Side-chain replacements in a nanobody against a SocA-like Panacea domain

This site on the antitoxin SocA-like Panacea domain-containing protein from Gammaproteobacteria mixes aromatic rings, charged side chains and exposed backbone across helices and loops. A binder must cover the nonpolar surfaces without stranding polar groups away from water or a partner. All structures and outcomes here are computed, with a prediction model rather than an experiment judging each variant.

Target sequence: MLCNKCGCPVMYDALDVAYKILQLAKSKGIALSNLQLQKLVYISHGYMLGWKSKELVKDDIQAWKYGPVIHSIYNQFKEHGANKIPTDGIDNISIGVDFTEDELTCMNGVLDLYAKRTPESLITITHQENTPWDEIWNKQNGKASYFSKIPNHIIQNHYRKVVTDPSSVSGL

Starting nanobody: QLQLVESGGGLVQAGGSLRLSCTASGSTYDMGWFRQGPGKEREFVAYIDWSGGMTYYADSVKGRFTISRDNAKNTLYLQMNSLKSEDTAVYYCAADYRRAYLIDVWGKGTRVTVSS

The two are predicted to dock like this:
């Protein structure tokens, strides 16, 4: 996919991706909590980086105690706590962007593989050794800042392996 | 809804000490302290897990501040020693209340002013 003026990939606000994932999840009969949504948007971003070298979201991804978090998504849905986010009327929300076929394929694939995992399972797979979260939180002492950014190059390096040699990785 | 109420803020001279408290209206999982100084973004100070066995500190406060909790009283503490002018901020209590694995409740804050 090309950007409007220079052939660069279009990056989206993370909330637009989150709402799209909620719409796609609803069409599959899947309800998601805030924590699950966080992880699925992060995983979608990782797969796009590894598969197509394209940044899906423009928002920073932060290392929190329980894995990667995107602050705008957290803030939008935090009132629901651990409960599933209601999706009544979600199809009526105008997202204001058009996702490419590759991006929709990625989001649907991520939902098919990971959306039925429990929050605890999603935390566990993002906490595995040598994941982008582990690198920032543990190896670079990101826990001392709590909200440390997980840079896209670290995510991309990891997700290239996820895409091309999944047996070589234990987490996401 | 869970409520978090901070107390113990005030004016203190550099080198002095304060103890902040945060009383929760019910049981919580993990808890932490954050602060926002004048003209700055909110930043992490200290974190403690639900059992009290696991603590983390920002580098700027490590060795000077101690986080603790008393789960029987639903209360979180921050002992602040060797205070510096840079510690002047509104201090916020935060909690994971509903096992969201995210901070889903914030207190309204208590002001600490460190004078030279």
């Amino acid at each position: 996919m090309l950007c409007n003026k220079c052939g660069c990939p279009v990056m989206y606000d993370a909330l637009d991706v989150a709402y799209k994932i909620l719409q796609l999840a609803k069409s599959k009969g899947i309800a998601l909590s805030n924590l699950q949504l966080q992880k699925l948007v992060y995983i979608s971003h990782g797969y796009m980086l590894g598969w197509k070298s394209k940044e899906l979201v423009k928002d920073d991804i932060q290392a929190w105690k329980y894995g990667p978090v995107i602050h705008s998504i957290y803030n939008q849905f935090k009132e629901h706590g651990a409960n599933k986010i209601p999706t009544d009327g979600i199809d009526n929300i105008s997202i204001g962007v058009d996702f490419t076929e590759d991006e929709l394929t990625c989001m649907n694939g991520v939902l098919d593989l990971y959306a039925k995992r429990t929050p605890e399972s999603l935390i566990t797979i993002t906490h595995q050794e040598n994941t982008p979260w582990d690198e920032i939180w543990n190896k670079q002492n990101g826990k001392a800042s709590y909200f440390s950014k997980i840079p896209n190059h670290i995510i991309q390096n990891h997700y290239r392996k996820v895409v091309t040699d999944p047996s070589s990785v234990s987490g996401l | 809804q869970l409520q978090l109420v901070e107390s113990g803020g005030g004016l203190v001279q550099a080198g002095g000490s304060l103890r902040l408290s945060c009383t929760a209206s019910g049981s919580t999982y993990d808890m932490g302290w954050f602060r926002q100084g004048p003209g700055k973004e909110r930043e992490f100070v200290a974190y403690i897990d639900w059992s009290g066995g696991m603590t983390y500190y920002a580098d700027s406060v490590k060795g000077r501040f101690t986080i603790s909790r008393d789960n029987a009283k639903n209360t979180l503490y921050l002992q602040m020693n060797s205070l510096k002018s840079e510690d002047t901020a509104v201090y916020y209590c935060a909690a994971d209340y509903r096992r969201a694995y995210l901070i889903d409740v914030w207190g309204k804050g208590t002001r600490v002013t460190v004078s030279s």

Numbering is sequential along each chain, not by an antibody scheme, and residues belong to the nanobody unless marked as the target's. Each step is compared with the reference, the best design so far.

Step 1. Asp30 to Ser in CDR1 and Arg99 to Asn in CDR3 lower predicted affinity sharply. In the reference, Asp30 packs against and hydrogen-bonds to target Tyr66, while Arg99 only grazes target Ala82. The variant cannot be placed reliably. Losing Asp30 seems the likelier cause, though neither replacement is tested alone.

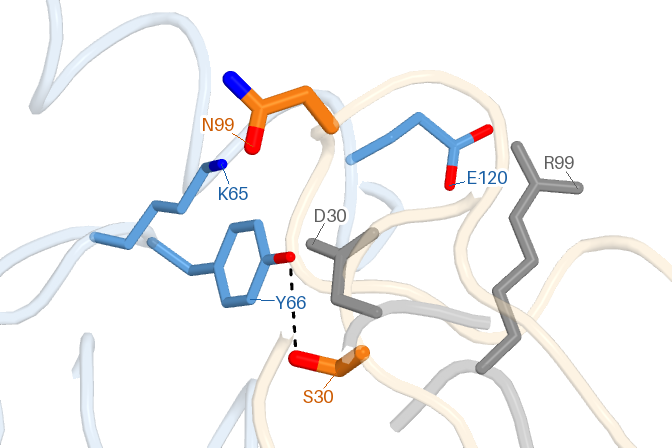
Asp30 to Ser and Arg99 to Asn, with old side chains gray, new ones orange, and target Lys65, Tyr66 and Glu120 blue. The close-ups each come from a single predicted structure, whose polar contacts are dashed; the discussion ignores those that don't recur across predictions.

Step 2. Met54 to Glu in CDR2 and Arg98 to His in CDR3 make binding more likely, by the model, and both enter the reference. Met54 has no consistent partner, whereas Glu54 forms a salt bridge with target Lys65. His98 rests against target Gly81, in a stretch that arginine only skims. Charge pairing and closer packing may both contribute.

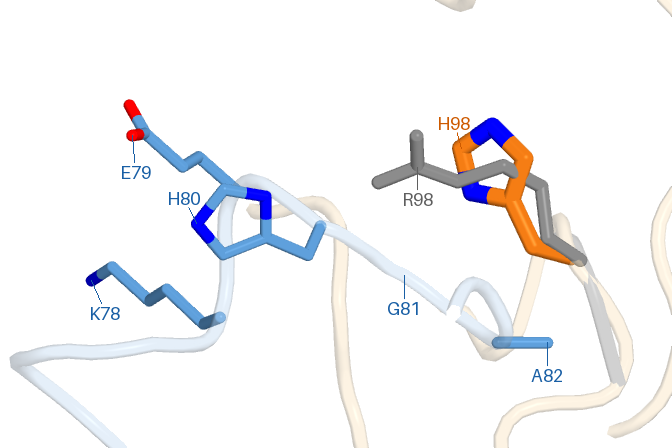
Arg98 to His beside target Lys78 through Ala82.

Step 3. Tyr56 to Phe at the edge of CDR2 and Ile103 to Leu in CDR3 raise predicted affinity and are carried forward. Phe56 keeps contact with target Lys65 and Lys143 and adds target Trp137 and Tyr146, perhaps settling closer without the hydroxyl. Leu103 retains the backbone hydrogen bond to target Tyr74 and also reaches target Tyr146.

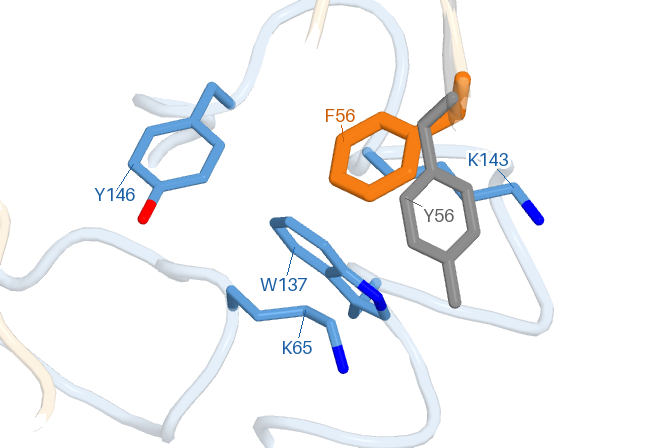
Tyr56 to Phe among target Lys65, Trp137, Lys143 and Tyr146.

Step 4. With Tyr47 to Met in the framework and Phe56 to Tyr, predicted affinity is lower, so the reference stands. Position 47 loses target Lys65, and position 56 loses target Trp137 and Tyr146. A new contact between His98 and target Ala82 apparently cannot offset the thinner packing.

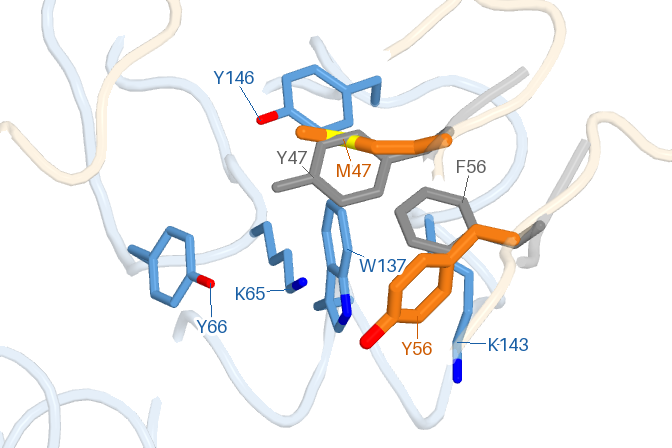
Tyr47 to Met and Phe56 to Tyr near target Lys65, Trp137 and Tyr146.

Step 5. Asp30 to Asn and, in CDR3, Asp104 to Ala leave the design far less likely to bind, by the model. No dependable complex emerges. Asp104 only brushes the target in the reference, so suspicion falls on Asp30, whose carboxylate may suit target Tyr66 better than a neutral amide does.

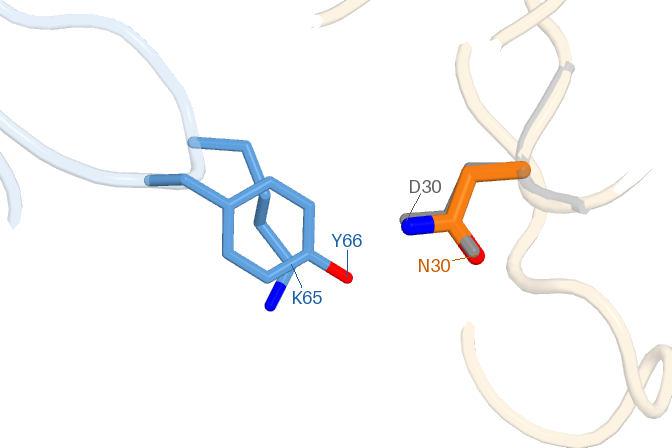
Asp30 to Asn, overlaid on the reference pose, with target Lys65 and Tyr66.

Step 6. Tyr47 to Gln and, in CDR3, Tyr101 to Asn cause a large fall in predicted affinity. Tyr101 lies against target Leu35, Tyr66, Pro119, Glu120 and Ile123 and hydrogen-bonds to that glutamate. The variant's placement is uncertain, plausibly because two smaller amides cannot cover the surface that the rings do.

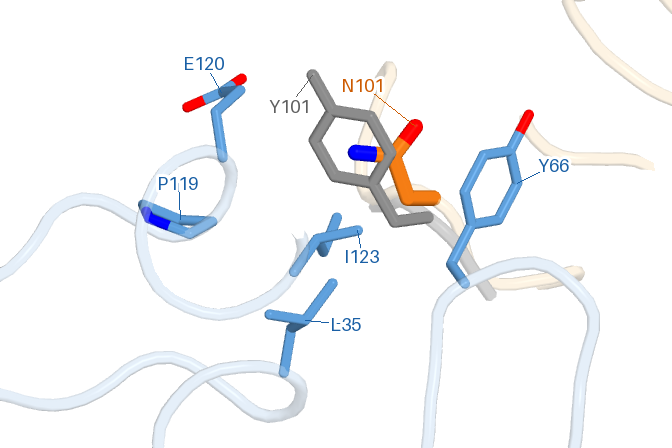
Tyr101 to Asn with target Leu35, Tyr66, Pro119, Glu120 and Ile123.

Step 7. Phe56 to Tyr and His98 to Ser leave predicted affinity about level, and the reference is retained. Tyr56 again gives up target Trp137 and Tyr146, while Ser98 stays against target Gly81 and hydrogen-bonds to the backbone of target Ala82. The effects may cancel, or both may be small.

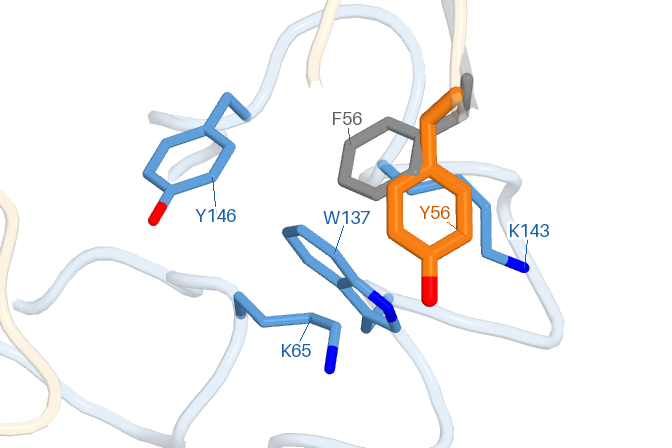
Phe56 to Tyr beside target Lys65, Trp137, Lys143 and Tyr146.

Step 8. After Tyr101 to Phe and the neighbouring Leu102 to Val, predicted affinity is much lower. Lacking the hydroxyl, Phe101 loses the hydrogen bond to target Glu120, along with packing there and at target Pro119. The shorter Val102 misses target Asn34, and Ala100 leaves target Ala82. Either trim could loosen the loop.

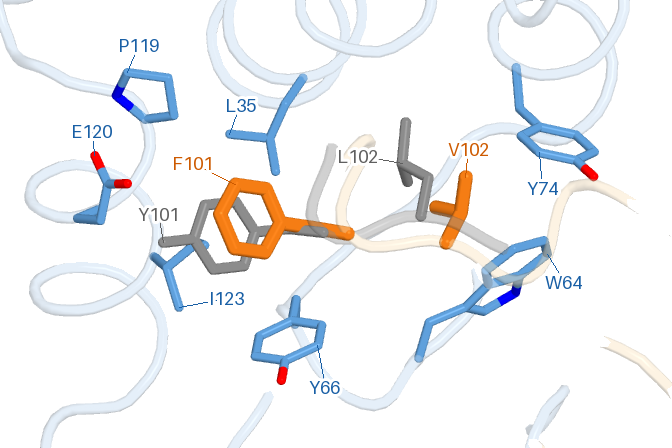
Tyr101 to Phe and Leu102 to Val near target Trp64, Tyr74, Pro119 and Glu120.

Step 9. Glu54 to Tyr and Leu102 to Tyr make binding less likely, by the model. Simple packing replaces the salt bridge to target Lys65. Tyr102 adds target Leu35, but Ala100, Tyr101 and Leu103 lose target Ala82, Pro119 and Tyr146 respectively, suggesting that the bulky ring displaces its neighbours.

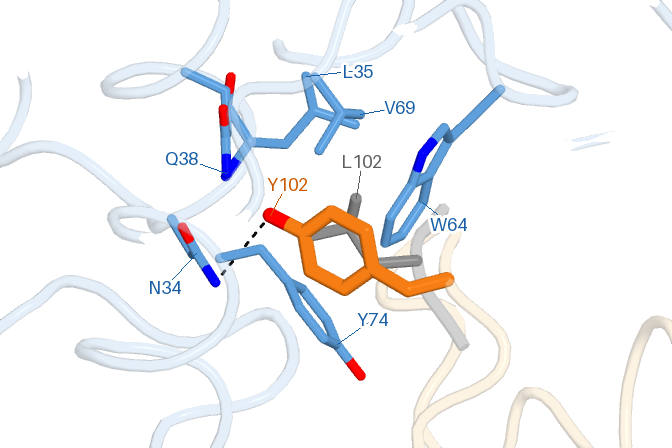
Leu102 to Tyr among target Asn34, Leu35, Trp64 and Tyr74.

Step 10. Asp30 to Ser and Asp104 to Thr reduce predicted affinity greatly, and the model finds no convincing arrangement. As in steps 1 and 5, a neutral residue replaces the acidic partner of target Tyr66. This repetition implicates Asp30, although losing the charge at 104 may also matter.

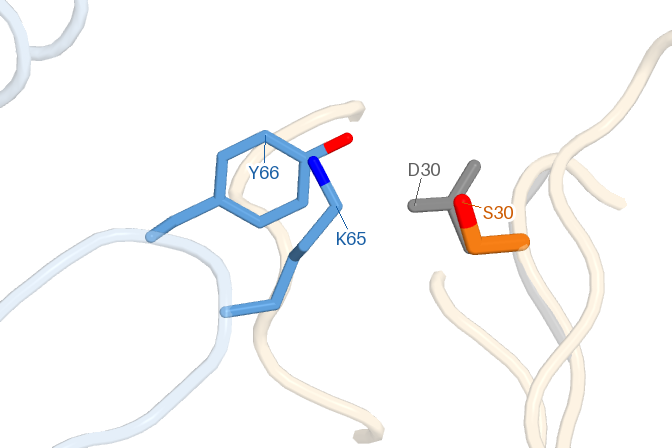
Asp30 to Ser, overlaid on the reference pose, with target Lys65 and Tyr66.

Step 11. Phe56 to Tyr with Ala100 to Asp in CDR3 gives far lower predicted affinity. Tyr56 sheds its aromatic partners, Asp100 loses target Ala82, and Asp30 and Tyr101 lose packing against target Tyr66 and Pro119 respectively. Since step 7 tolerates Tyr56, the likelier problem is a carboxylate pressed close to target backbone.

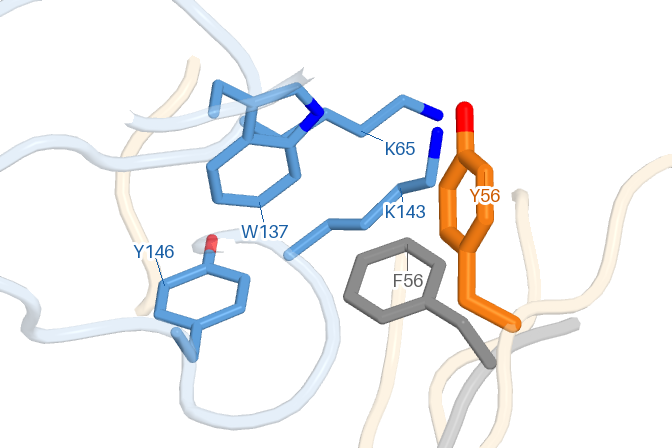
Phe56 to Tyr with target Lys65, Trp137, Lys143 and Tyr146.

Step 12. With Leu103 to His and Asp104 to Tyr, the model rates binding much less likely. Histidine brings polarity where leucine meets target Tyr146, and tyrosine trades charge for bulk. Without a trustworthy structure of the variant, contacts cannot settle the cause.

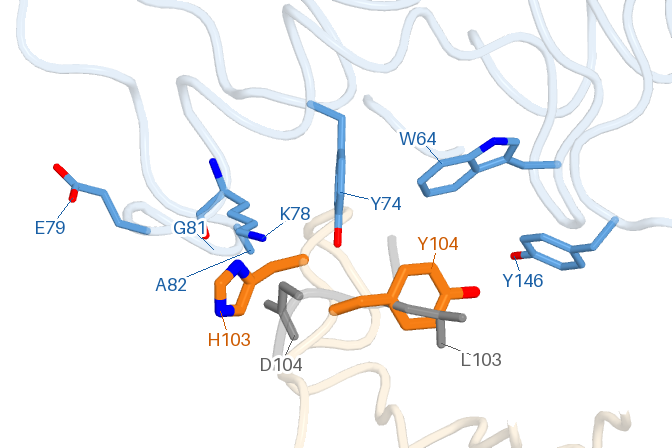
Leu103 to His and Asp104 to Tyr, overlaid on the reference pose, near target Tyr74, Lys78, Gly81 and Tyr146.

Step 13. Asp30 to Tyr and Leu102 to Met lower predicted affinity steeply. The hydrogen bond from position 30 moves from target Tyr66 to target Lys65. Met102 gains target Leu35, Gln38 and Val69 but loses target Trp64. Phe56 parts from target Trp137 and Tyr146, while Tyr47 picks up the former. The new contacts appear to be poor substitutes for the old.

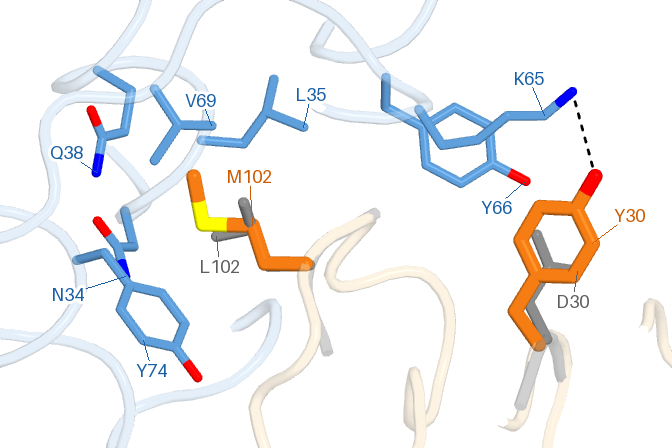
Asp30 to Tyr and Leu102 to Met with target Leu35, Gln38, Lys65, Tyr66 and Val69.

Step 14. Tyr47 to Gly and Leu103 to Pro yield a design far less likely to bind, by the model. Pro103 preserves the backbone hydrogen bond and lies against target Trp64 and Tyr74 instead of target Tyr146, and Asp104 gains target Gly81. However, Gly47 makes no lasting contact, Phe44 loses target Ala144, and the Glu54 salt bridge breaks. The Tyr47 ring may therefore support its neighbours.

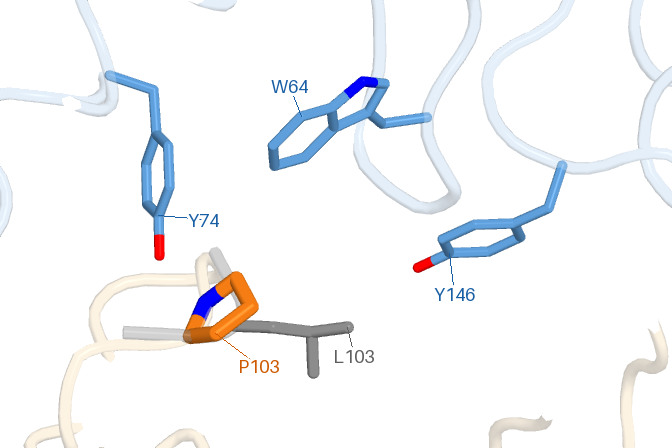
Leu103 to Pro beside target Trp64, Tyr74 and Tyr146.

Step 15. Ala100 to Ser and Asp104 to Glu give higher predicted affinity, and both are kept. Ser100 remains small and holds alanine's contacts with target Gly81 and Ala82. Glu104 keeps the charge and settles against target Gly81, which aspartate only brushes. Its extra reach may help, but the replacements are not separated.

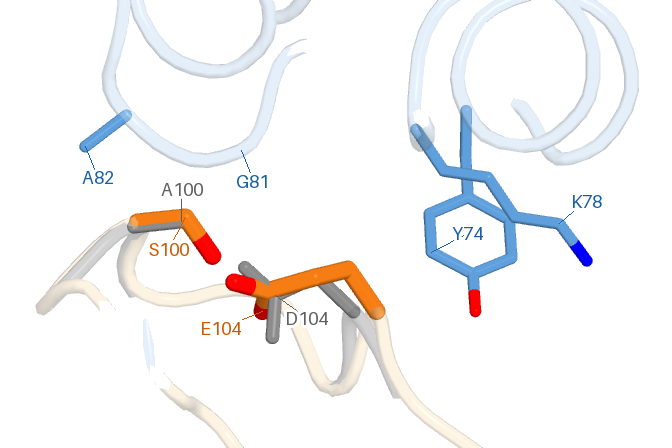
Ala100 to Ser and Asp104 to Glu near target Tyr74, Lys78, Gly81 and Ala82.

The step 15 design ranks best overall, with far higher predicted affinity than the start and a confidently modelled interface. It differs from the start by Glu54, Phe56, His98, Ser100, Leu103 and Glu104.

Final nanobody: QLQLVESGGGLVQAGGSLRLSCTASGSTYDMGWFRQGPGKEREFVAYIDWSGGETFYADSVKGRFTISRDNAKNTLYLQMNSLKSEDTAVYYCAADYHRSYLLEVWGKGTRVTVSS

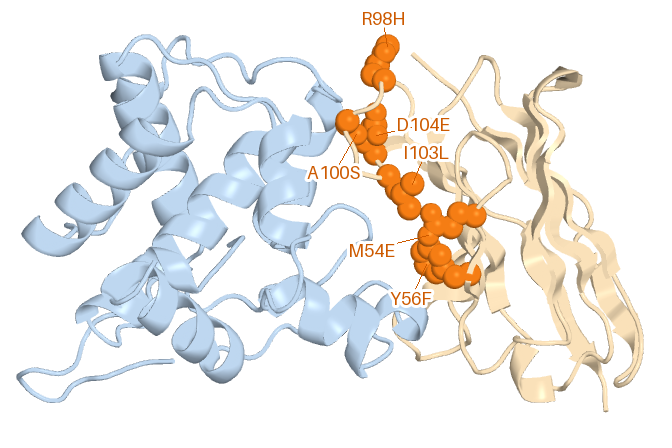
The final complex, with the target pale blue, the nanobody pale orange and side chains that differ from the start as orange spheres.

Because replacements come in pairs, individual preferences are inferred. The predictions favor an aromatic face of Phe34, Phe44, Tyr47 and Phe56 against target Trp137 and Lys143 through Phe147, though the first two are never varied. They also favor acids at 30 and 54, facing target Tyr66 and Lys65 respectively. In and beside CDR3, they favor a small neutral residue at 100, tyrosine at 101 for target Glu120, leucines at 102 and 103, and glutamate at 104, with Trp106 and the backbone of 103 hydrogen-bonding to target Tyr74. They disfavor neutralizing Asp30, removing the ring at 47 or the hydroxyl at 101, placing an acid at 100, and reshaping Leu102, even when the new side chain touches more of the target.